Student: The target is a bacterial transcriptional regulator of the BadM/Rrf2 family.

Target sequence: MAVNTQFSIAVHILAGLGYRCGGNVTSSTLAHSVNTSPSFVRRILAKLSKARLVHTTTGKTGACCLARDPANITLLEVYQAVDAPKAFAIHKYNAQKPCPVSCQIKSSLEGVLHKTQQSLENSLAKITLADVISDLKRK

Starting binder: GGEEEESEESAERRRLEREYLRLVEEQFDVHDQMAVVMKQLGIEDADVDKYLEENRVEDAGAGSKDPRVVLRRLDARLRELRRAQREVLRLLQ

The two are predicted to dock like this:
Amino acid sequence: MAVNTQFSIAVHILAGLGYRCGGNVTSSTLAHSVNTSPSFVRRILAKLSKARLVHTTTGKTGACCLARDPANITLLEVYQAVDAPKAFAIHKYNAQKPCPVSCQIKSSLEGVLHKTQQSLENSLAKITLADVISDLKRK
Amino acid sequence: GGEEEESEESAERRRLEREYLRLVEEQFDVHDQMAVVMKQLGIEDADVDKYLEENRVEDAGAGSKDPRVVLRRLDARLRELRRAQREVLRLLQ
């Protein structure tokens, strides 16, 4: 399974915007903070803008800011905004007749993985961007 | 449900969403370039419009490296991108 770096990078970007009120923040500045390429940051920012988590400003140097109070942004919304992959995937195979397990296990696994994914998403829904920023400020 | 053929409206909506993402991504790139050029010229965000009005330069072609020409082209591109973004958002509503 690929590591979901888009989600953690998105949270890093949003926390940076929420931590620094009122400044001009370019994608290059954010890329330096995250230690990734500016083009990758721009792709994430575009997704966050589409999800209405950030505003594209009218300024020339591209300051962006949070579109909503950090207390009203859940980590689930961020997870969904970056189209993060599901935690687990079912392997691809052709059912091997007459093995009943081979023929039937996929539907059972789909149920298990769906429930597990819902638990992950429910957990993220309980955590806000404000929680993350507050944790950073207690250091 | 069963197999559902994507409607023409649904397919158009997906195309518009991809275009919106592309436009916003490009806008952030232009902002980064603006920041570099503005630093070269020693001007602030609030002064760009006045600077462009006061420092008119003849078009030296698309390949010019003159920061005054580059700034003007980047500003024009930002205006185009904002118009395009507004249009795409309107069509998505």

All structures and binding outcomes here are computed predictions, not measurements.

Is binding tighter or looser after the binder swaps His31Lys and Leu89Glu?

Tutor: Tighter, by prediction, so this candidate becomes the parent for further swaps. On helix 1, Lys31 still lies against the target's Lys60, Thr61 and Gly62, but hydrogen-bonds to the backbone of Thr56 instead of Lys60 and Gly62. Glu89, on helix 3, makes no lasting contact, though neither swap is tested alone.

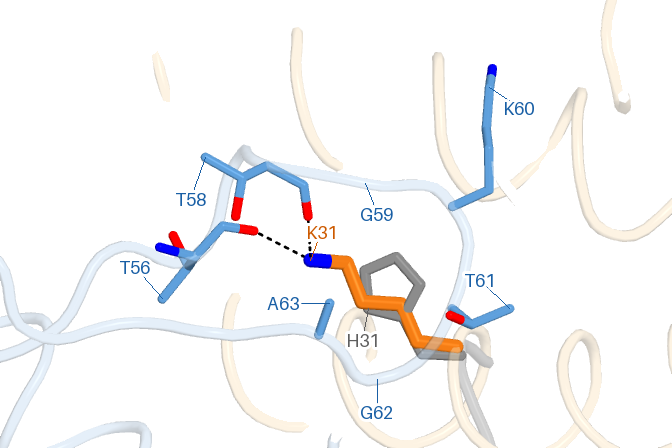
His31Lys near target Thr56 and Lys60 to Gly62, with the old side chain gray, the new one orange and target residues blue. These views use one predicted model apiece and draw its polar contacts as dashes; only those that persist from model to model count as bonds in the text.

Student: What does Ala35Pro do to complex formation?

Tutor: It is predicted to leave it unaffected, and the parent stays. Proline rests against target Thr61 from helix 1, just as alanine does.

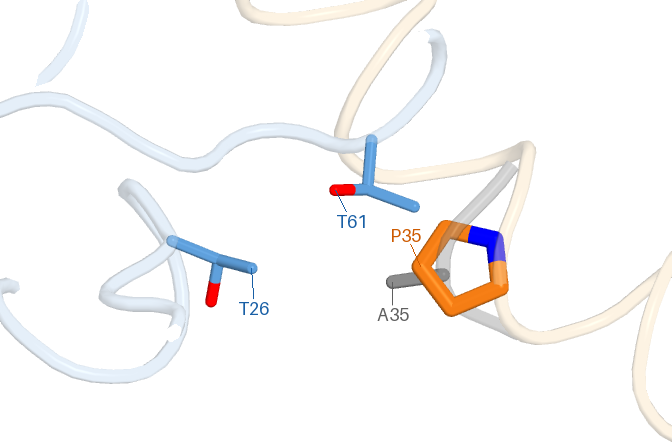
Ala35Pro beside target Thr26 and Thr61.

Student: After Lys31Gln and Ser64Asp, how well does it bind?

Tutor: About as well as before, in the prediction, so neither is kept. Gln31 touches the same target loop, with backbone hydrogen bonds to Gly59 and Thr61 replacing the one to Thr56. Either long polar side chain seems to serve. Binder position 64, in a loop, stays out of the interface.

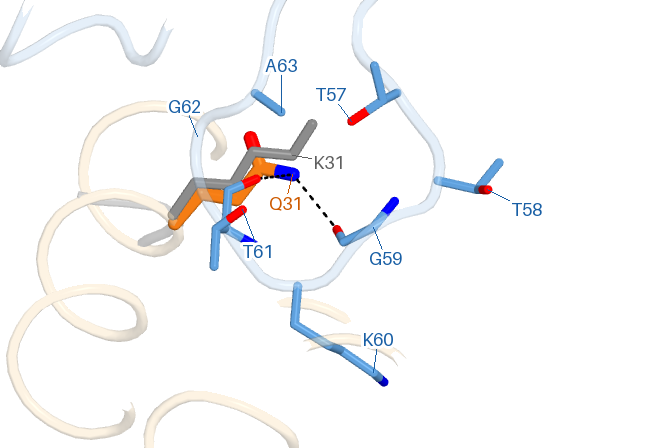
Lys31Gln along target Gly59 to Gly62.

Student: Tighter or looser with Tyr20Phe?

Tutor: Neither, really, as modelled, and tyrosine stays. Removing this helix 1 hydroxyl costs a hydrogen bond to target Ser49, but the ring still covers Ser49 and Lys50, suggesting that packing matters more.

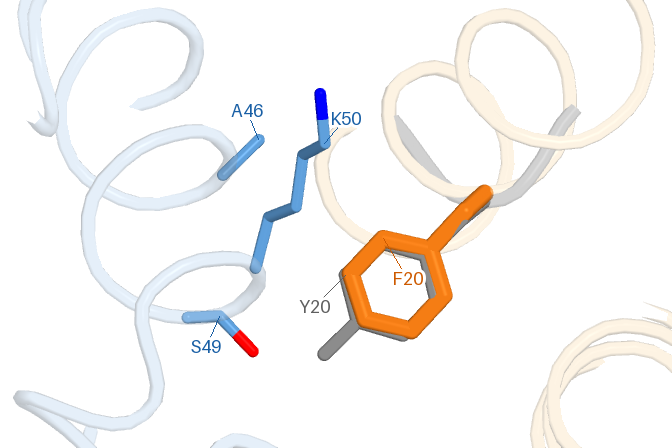
Tyr20Phe with target Ala46, Ser49 and Lys50.

Student: How does Asp32Leu affect complex formation?

Tutor: It is predicted to be strongly disfavoured, so the swap is dropped. Asp32, on helix 1, hydrogen-bonds to target Ser27 and forms a salt bridge with Arg42. Leucine's side chain can do neither, which may explain why this candidate has no reliable placement.

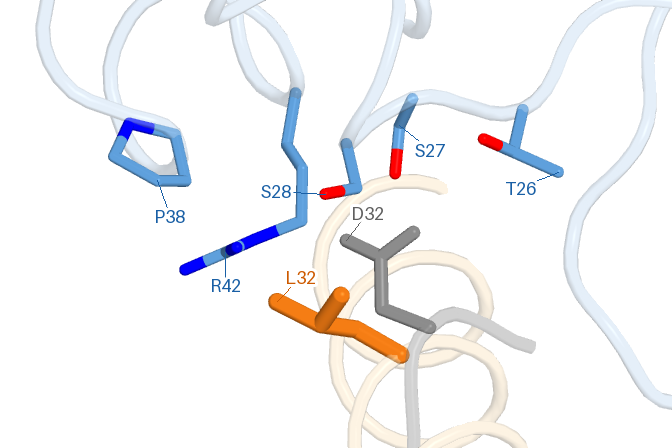
Asp32Leu among target Ser27, Ser28 and Arg42.

Student: How well does it bind with Asp49Glu and Arg82Ile?

Tutor: Expect much the same binding; the parent stands. On helix 2, Glu49 only grazes target Lys60, where aspartate forms a salt bridge. On helix 3, Ile82 gives up arginine's hydrogen bonds to the target backbone from Thr57 to Gly59. Removing a positive charge near Lys60 might offset those losses.

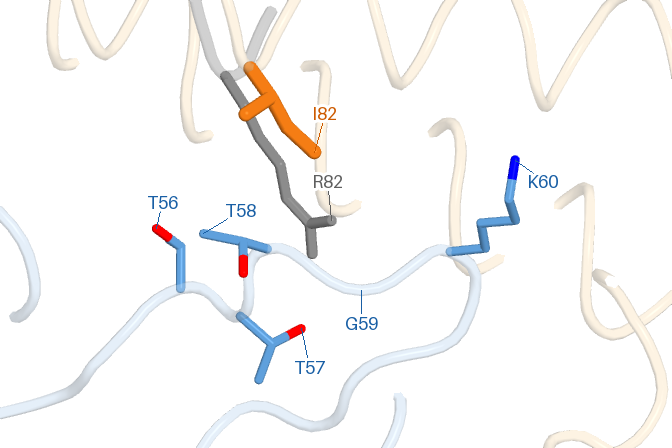
Arg82Ile beside target Thr56 to Lys60.

Student: Does Gln93Phe tighten or loosen binding?

Tutor: It is predicted to tighten it, giving a new parent. The binder's terminal glutamine has no stable partner, whereas phenylalanine lies against target Lys50 and Arg52, whose long side chains can suit an aromatic ring. Binder Glu89 also gains a salt bridge to target Arg52, and binder Gln27 meets target Thr56.

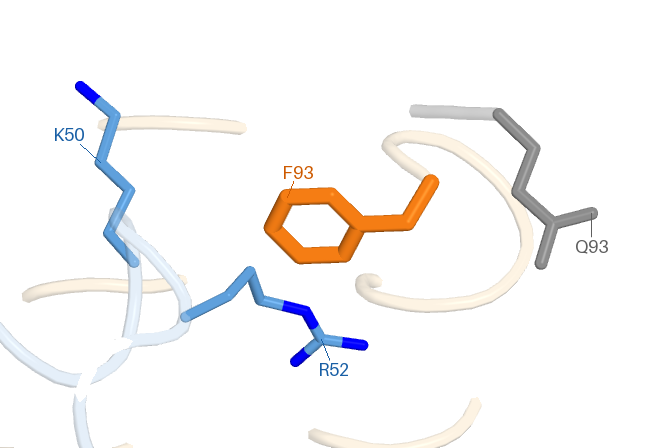
Gln93Phe with target Lys50 and Arg52.

Student: What is the outlook for the complex with Glu25Lys?

Tutor: Its formation is predicted to be disfavoured, so glutamate stays. Both residues reach from helix 1 to target Arg42 and Arg43, and lysine probably brings unwelcome positive charge to those arginines.

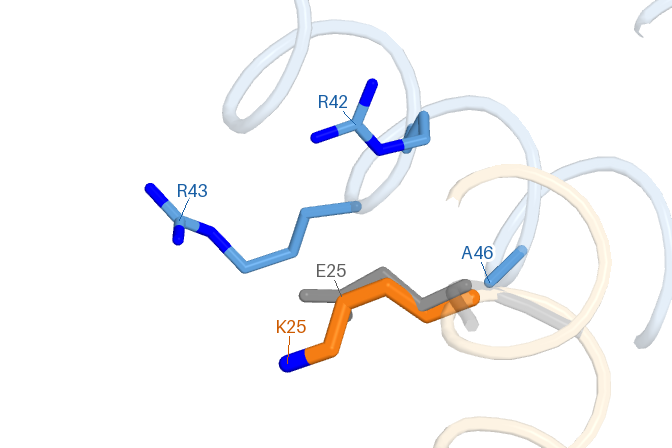
Glu25Lys facing target Arg42 and Arg43.

Student: How well does a candidate with Tyr20Leu and Gln27Ser bind?

Tutor: Far less well, by prediction, with no dependable bound arrangement, and it is discarded. In the parent's helix 1, Tyr20 engages target Ser49 and Lys50, while Gln27 touches target Thr56. Smaller side chains may fall short of both patches, but the blame can't be divided.

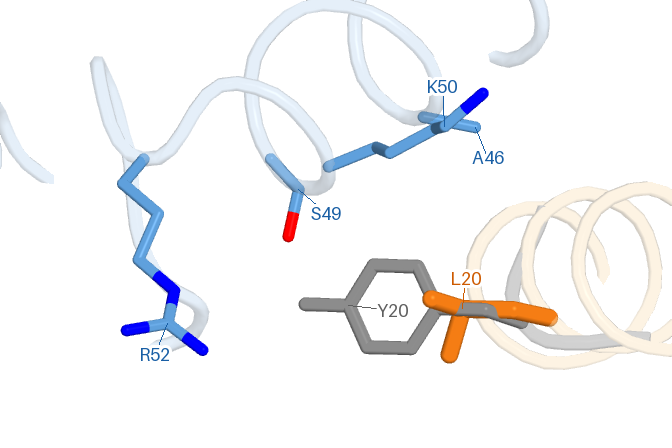
Tyr20Leu near target Ser49 and Lys50.

Student: Tighter or looser after Glu25Tyr and Val48Ser?

Tutor: Predicted binding hardly moves, and neither carries forward. Tyr25 keeps contact with target Arg42 and Arg43 and adds a hydrogen bond to Ser39, so negative charge seems optional here. Ser48, on helix 2, touches target Lys60 as valine does.

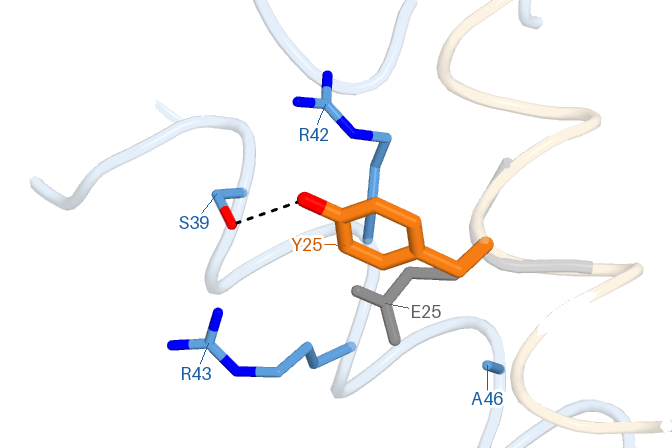
Glu25Tyr with target Ser39, Arg42 and Arg43.

Student: What happens to complex formation with Val24Leu?

Tutor: It is predicted to be heavily disfavoured, so valine remains. Val24, on helix 1, sits against target Ala46, while leucine extends to Ser49 and Lys50 too. Binder Tyr20 loses its hold on Ser49, and binder Glu17 its salt bridge to Lys50. The extra bulk apparently displaces useful neighbours.

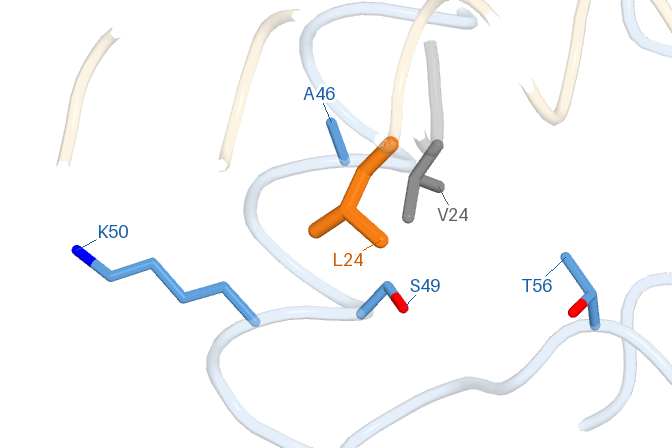
Val24Leu beside target Ala46, Ser49 and Lys50.

Student: After Phe28Leu, how well does it bind?

Tutor: Better than before, the prediction says, and this becomes the parent. Leu28, on helix 1, keeps the contacts with target Arg42, Leu45 and Cys64 and exchanges Thr56 for Ala63. A smaller hydrophobic side chain may fit this partly nonpolar patch more comfortably.

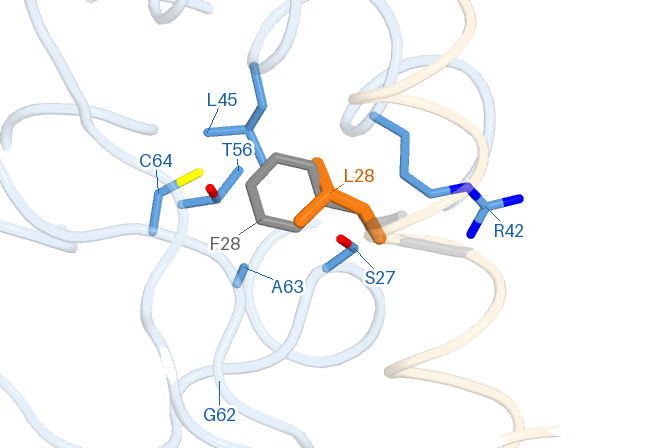
Phe28Leu among target Arg42, Leu45, Thr56, Ala63 and Cys64.

Student: Is binding tighter or looser with Glu25Ile and Leu28Gln?

Tutor: Much looser, as computed, and both are dropped. No trustworthy complex emerges. Glutamine would bring a polar amide to target Leu45 and Cys64, a plausible penalty, but replacing the binder's glutamate beside target Arg43 could contribute too.

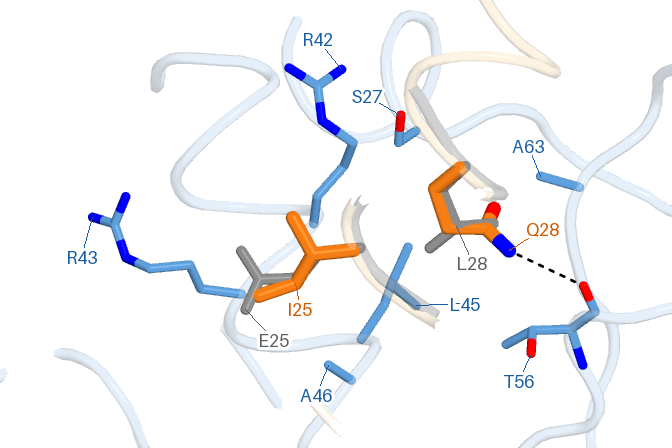
Leu28Gln and Glu25Ile near target Arg42, Arg43 and Leu45.

Student: How do Leu21Phe and Phe93Gly affect complex formation?

Tutor: It is predicted to be greatly disfavoured, so the parent holds. On helix 1, Phe21 keeps target Ala46 and Lys50 but loses Lys47. Gly93 has no side chain to lay against target Lys50 and Arg52. That undoes an earlier gain, although either swap could be costly.

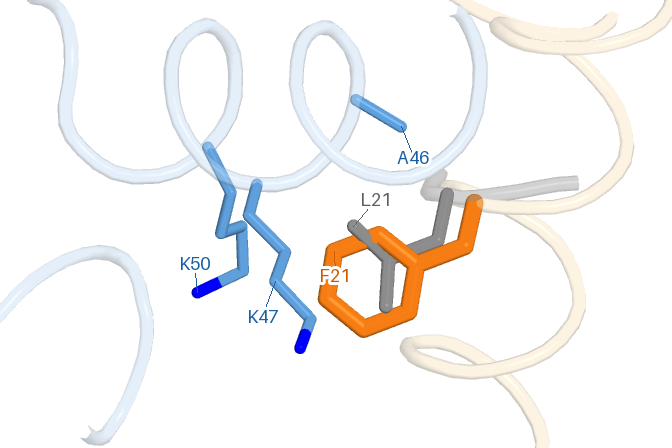
Leu21Phe with target Ala46, Lys47 and Lys50.

Student: How well does it bind with Asp32Lys?

Tutor: Expect far weaker binding, with no settled position on the target, so aspartate stays. In this parent it hydrogen-bonds to target Ser27 and Ser28 and pairs with Arg42, which lysine would likely repel. Since neutral leucine also fares badly, losing the carboxylate may be enough.

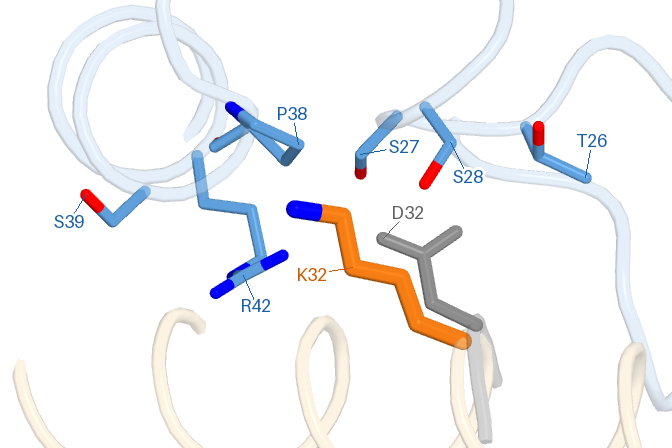
Asp32Lys laid onto the parent's pose, near target Ser27, Ser28 and Arg42.

Student: Tighter or looser with Tyr20Phe on this parent?

Tutor: Again neither, by prediction, and tyrosine is retained. The ring still meets target Ser49 and Lys50, and the hydrogen bond again looks dispensable.

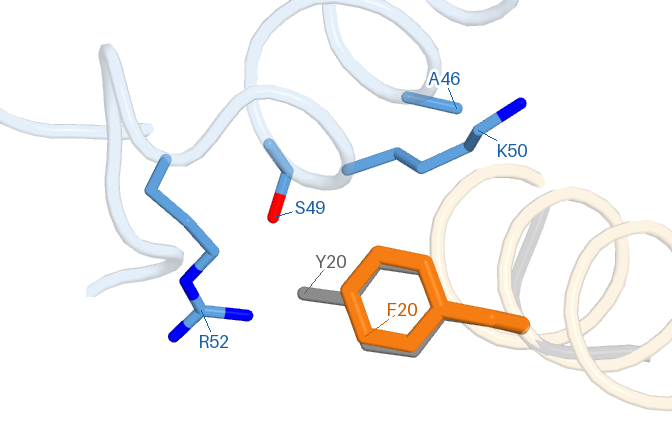
Tyr20Phe beside target Ser49, Lys50 and Arg52.

Student: What do Glu25His and Asp29Ala mean for the complex?

Tutor: Its formation is predicted to be sharply disfavoured, with no convincing fit, and neither is kept. On helix 1, alanine cannot make Asp29's salt bridge to target Arg42, and histidine replaces the acid beside target Arg43. Losing both charges may be too much, though their effects aren't separated.

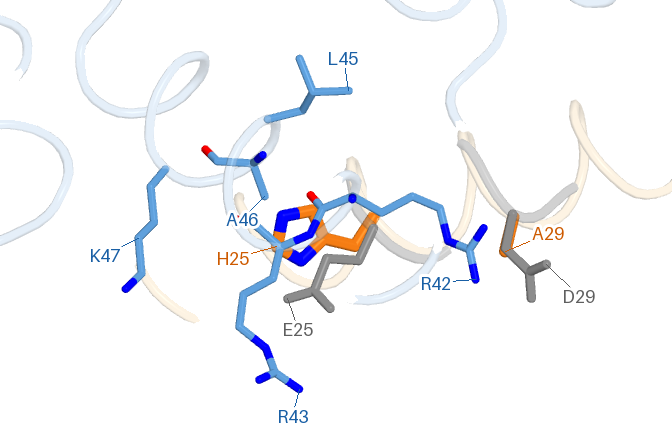
Glu25His and Asp29Ala laid onto the parent's pose, near target Arg42 and Arg43.

Student: After Leu21Glu, how well does it bind?

Tutor: About as well as before, as modelled, so leucine stays. Glu21 still touches target Ala46, Lys47 and Lys50. It gains a salt bridge to Lys50 while binder Glu17 loses its own, which looks like an even trade.

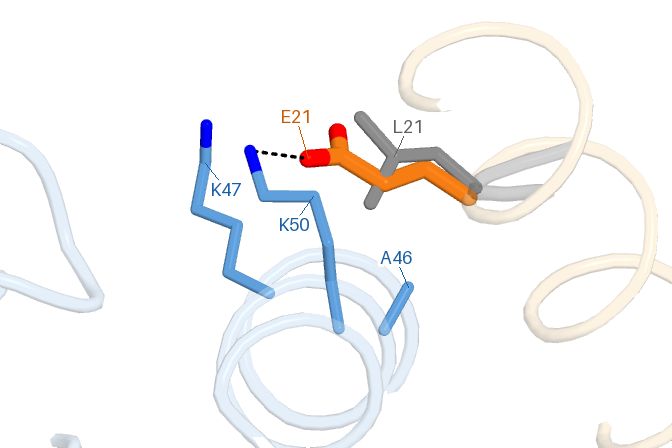
Leu21Glu among target Ala46, Lys47 and Lys50.

Student: Which design comes out best overall?

Tutor: The one carrying Phe28Leu, His31Lys, Leu89Glu and Gln93Phe. It is predicted to bind far better than the start, with a confidently modelled interface.

Its sequence: GGEEEESEESAERRRLEREYLRLVEEQLDVKDQMAVVMKQLGIEDADVDKYLEENRVEDAGAGSKDPRVVLRRLDARLRELRRAQREVERLLF

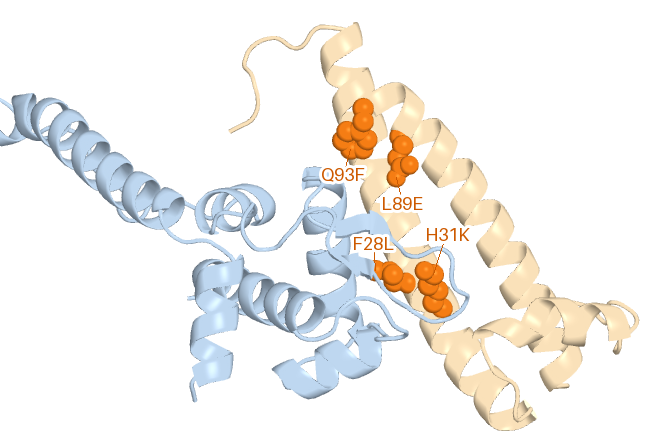
The final complex, with the target pale blue, the binder pale orange and side chains that differ from the start as orange spheres.

Student: So what does this target want from a binder?

Tutor: The predictions favour an interface built mainly on helix 1. Binder Asp32 serves target Ser27, Ser28 and Arg42, probably helped by binder Asp29. Packing favours a compact valine at 24, leucine at 28 and, seemingly, an aromatic ring at 20. Lysine or glutamine at 31 suits the target's Lys60 loop, and position 21 accepts leucine or glutamate. At the binder's end, Phe93 adds useful contact with target Lys50 and Arg52.

They argue against losing the acid at 32, putting positive charge at 25 or enlarging 24. Shrinking 20 and 27, making 28 polar, neutralising 29, enlarging 21 and stripping the ring from 93 also look risky, though that evidence comes from paired swaps.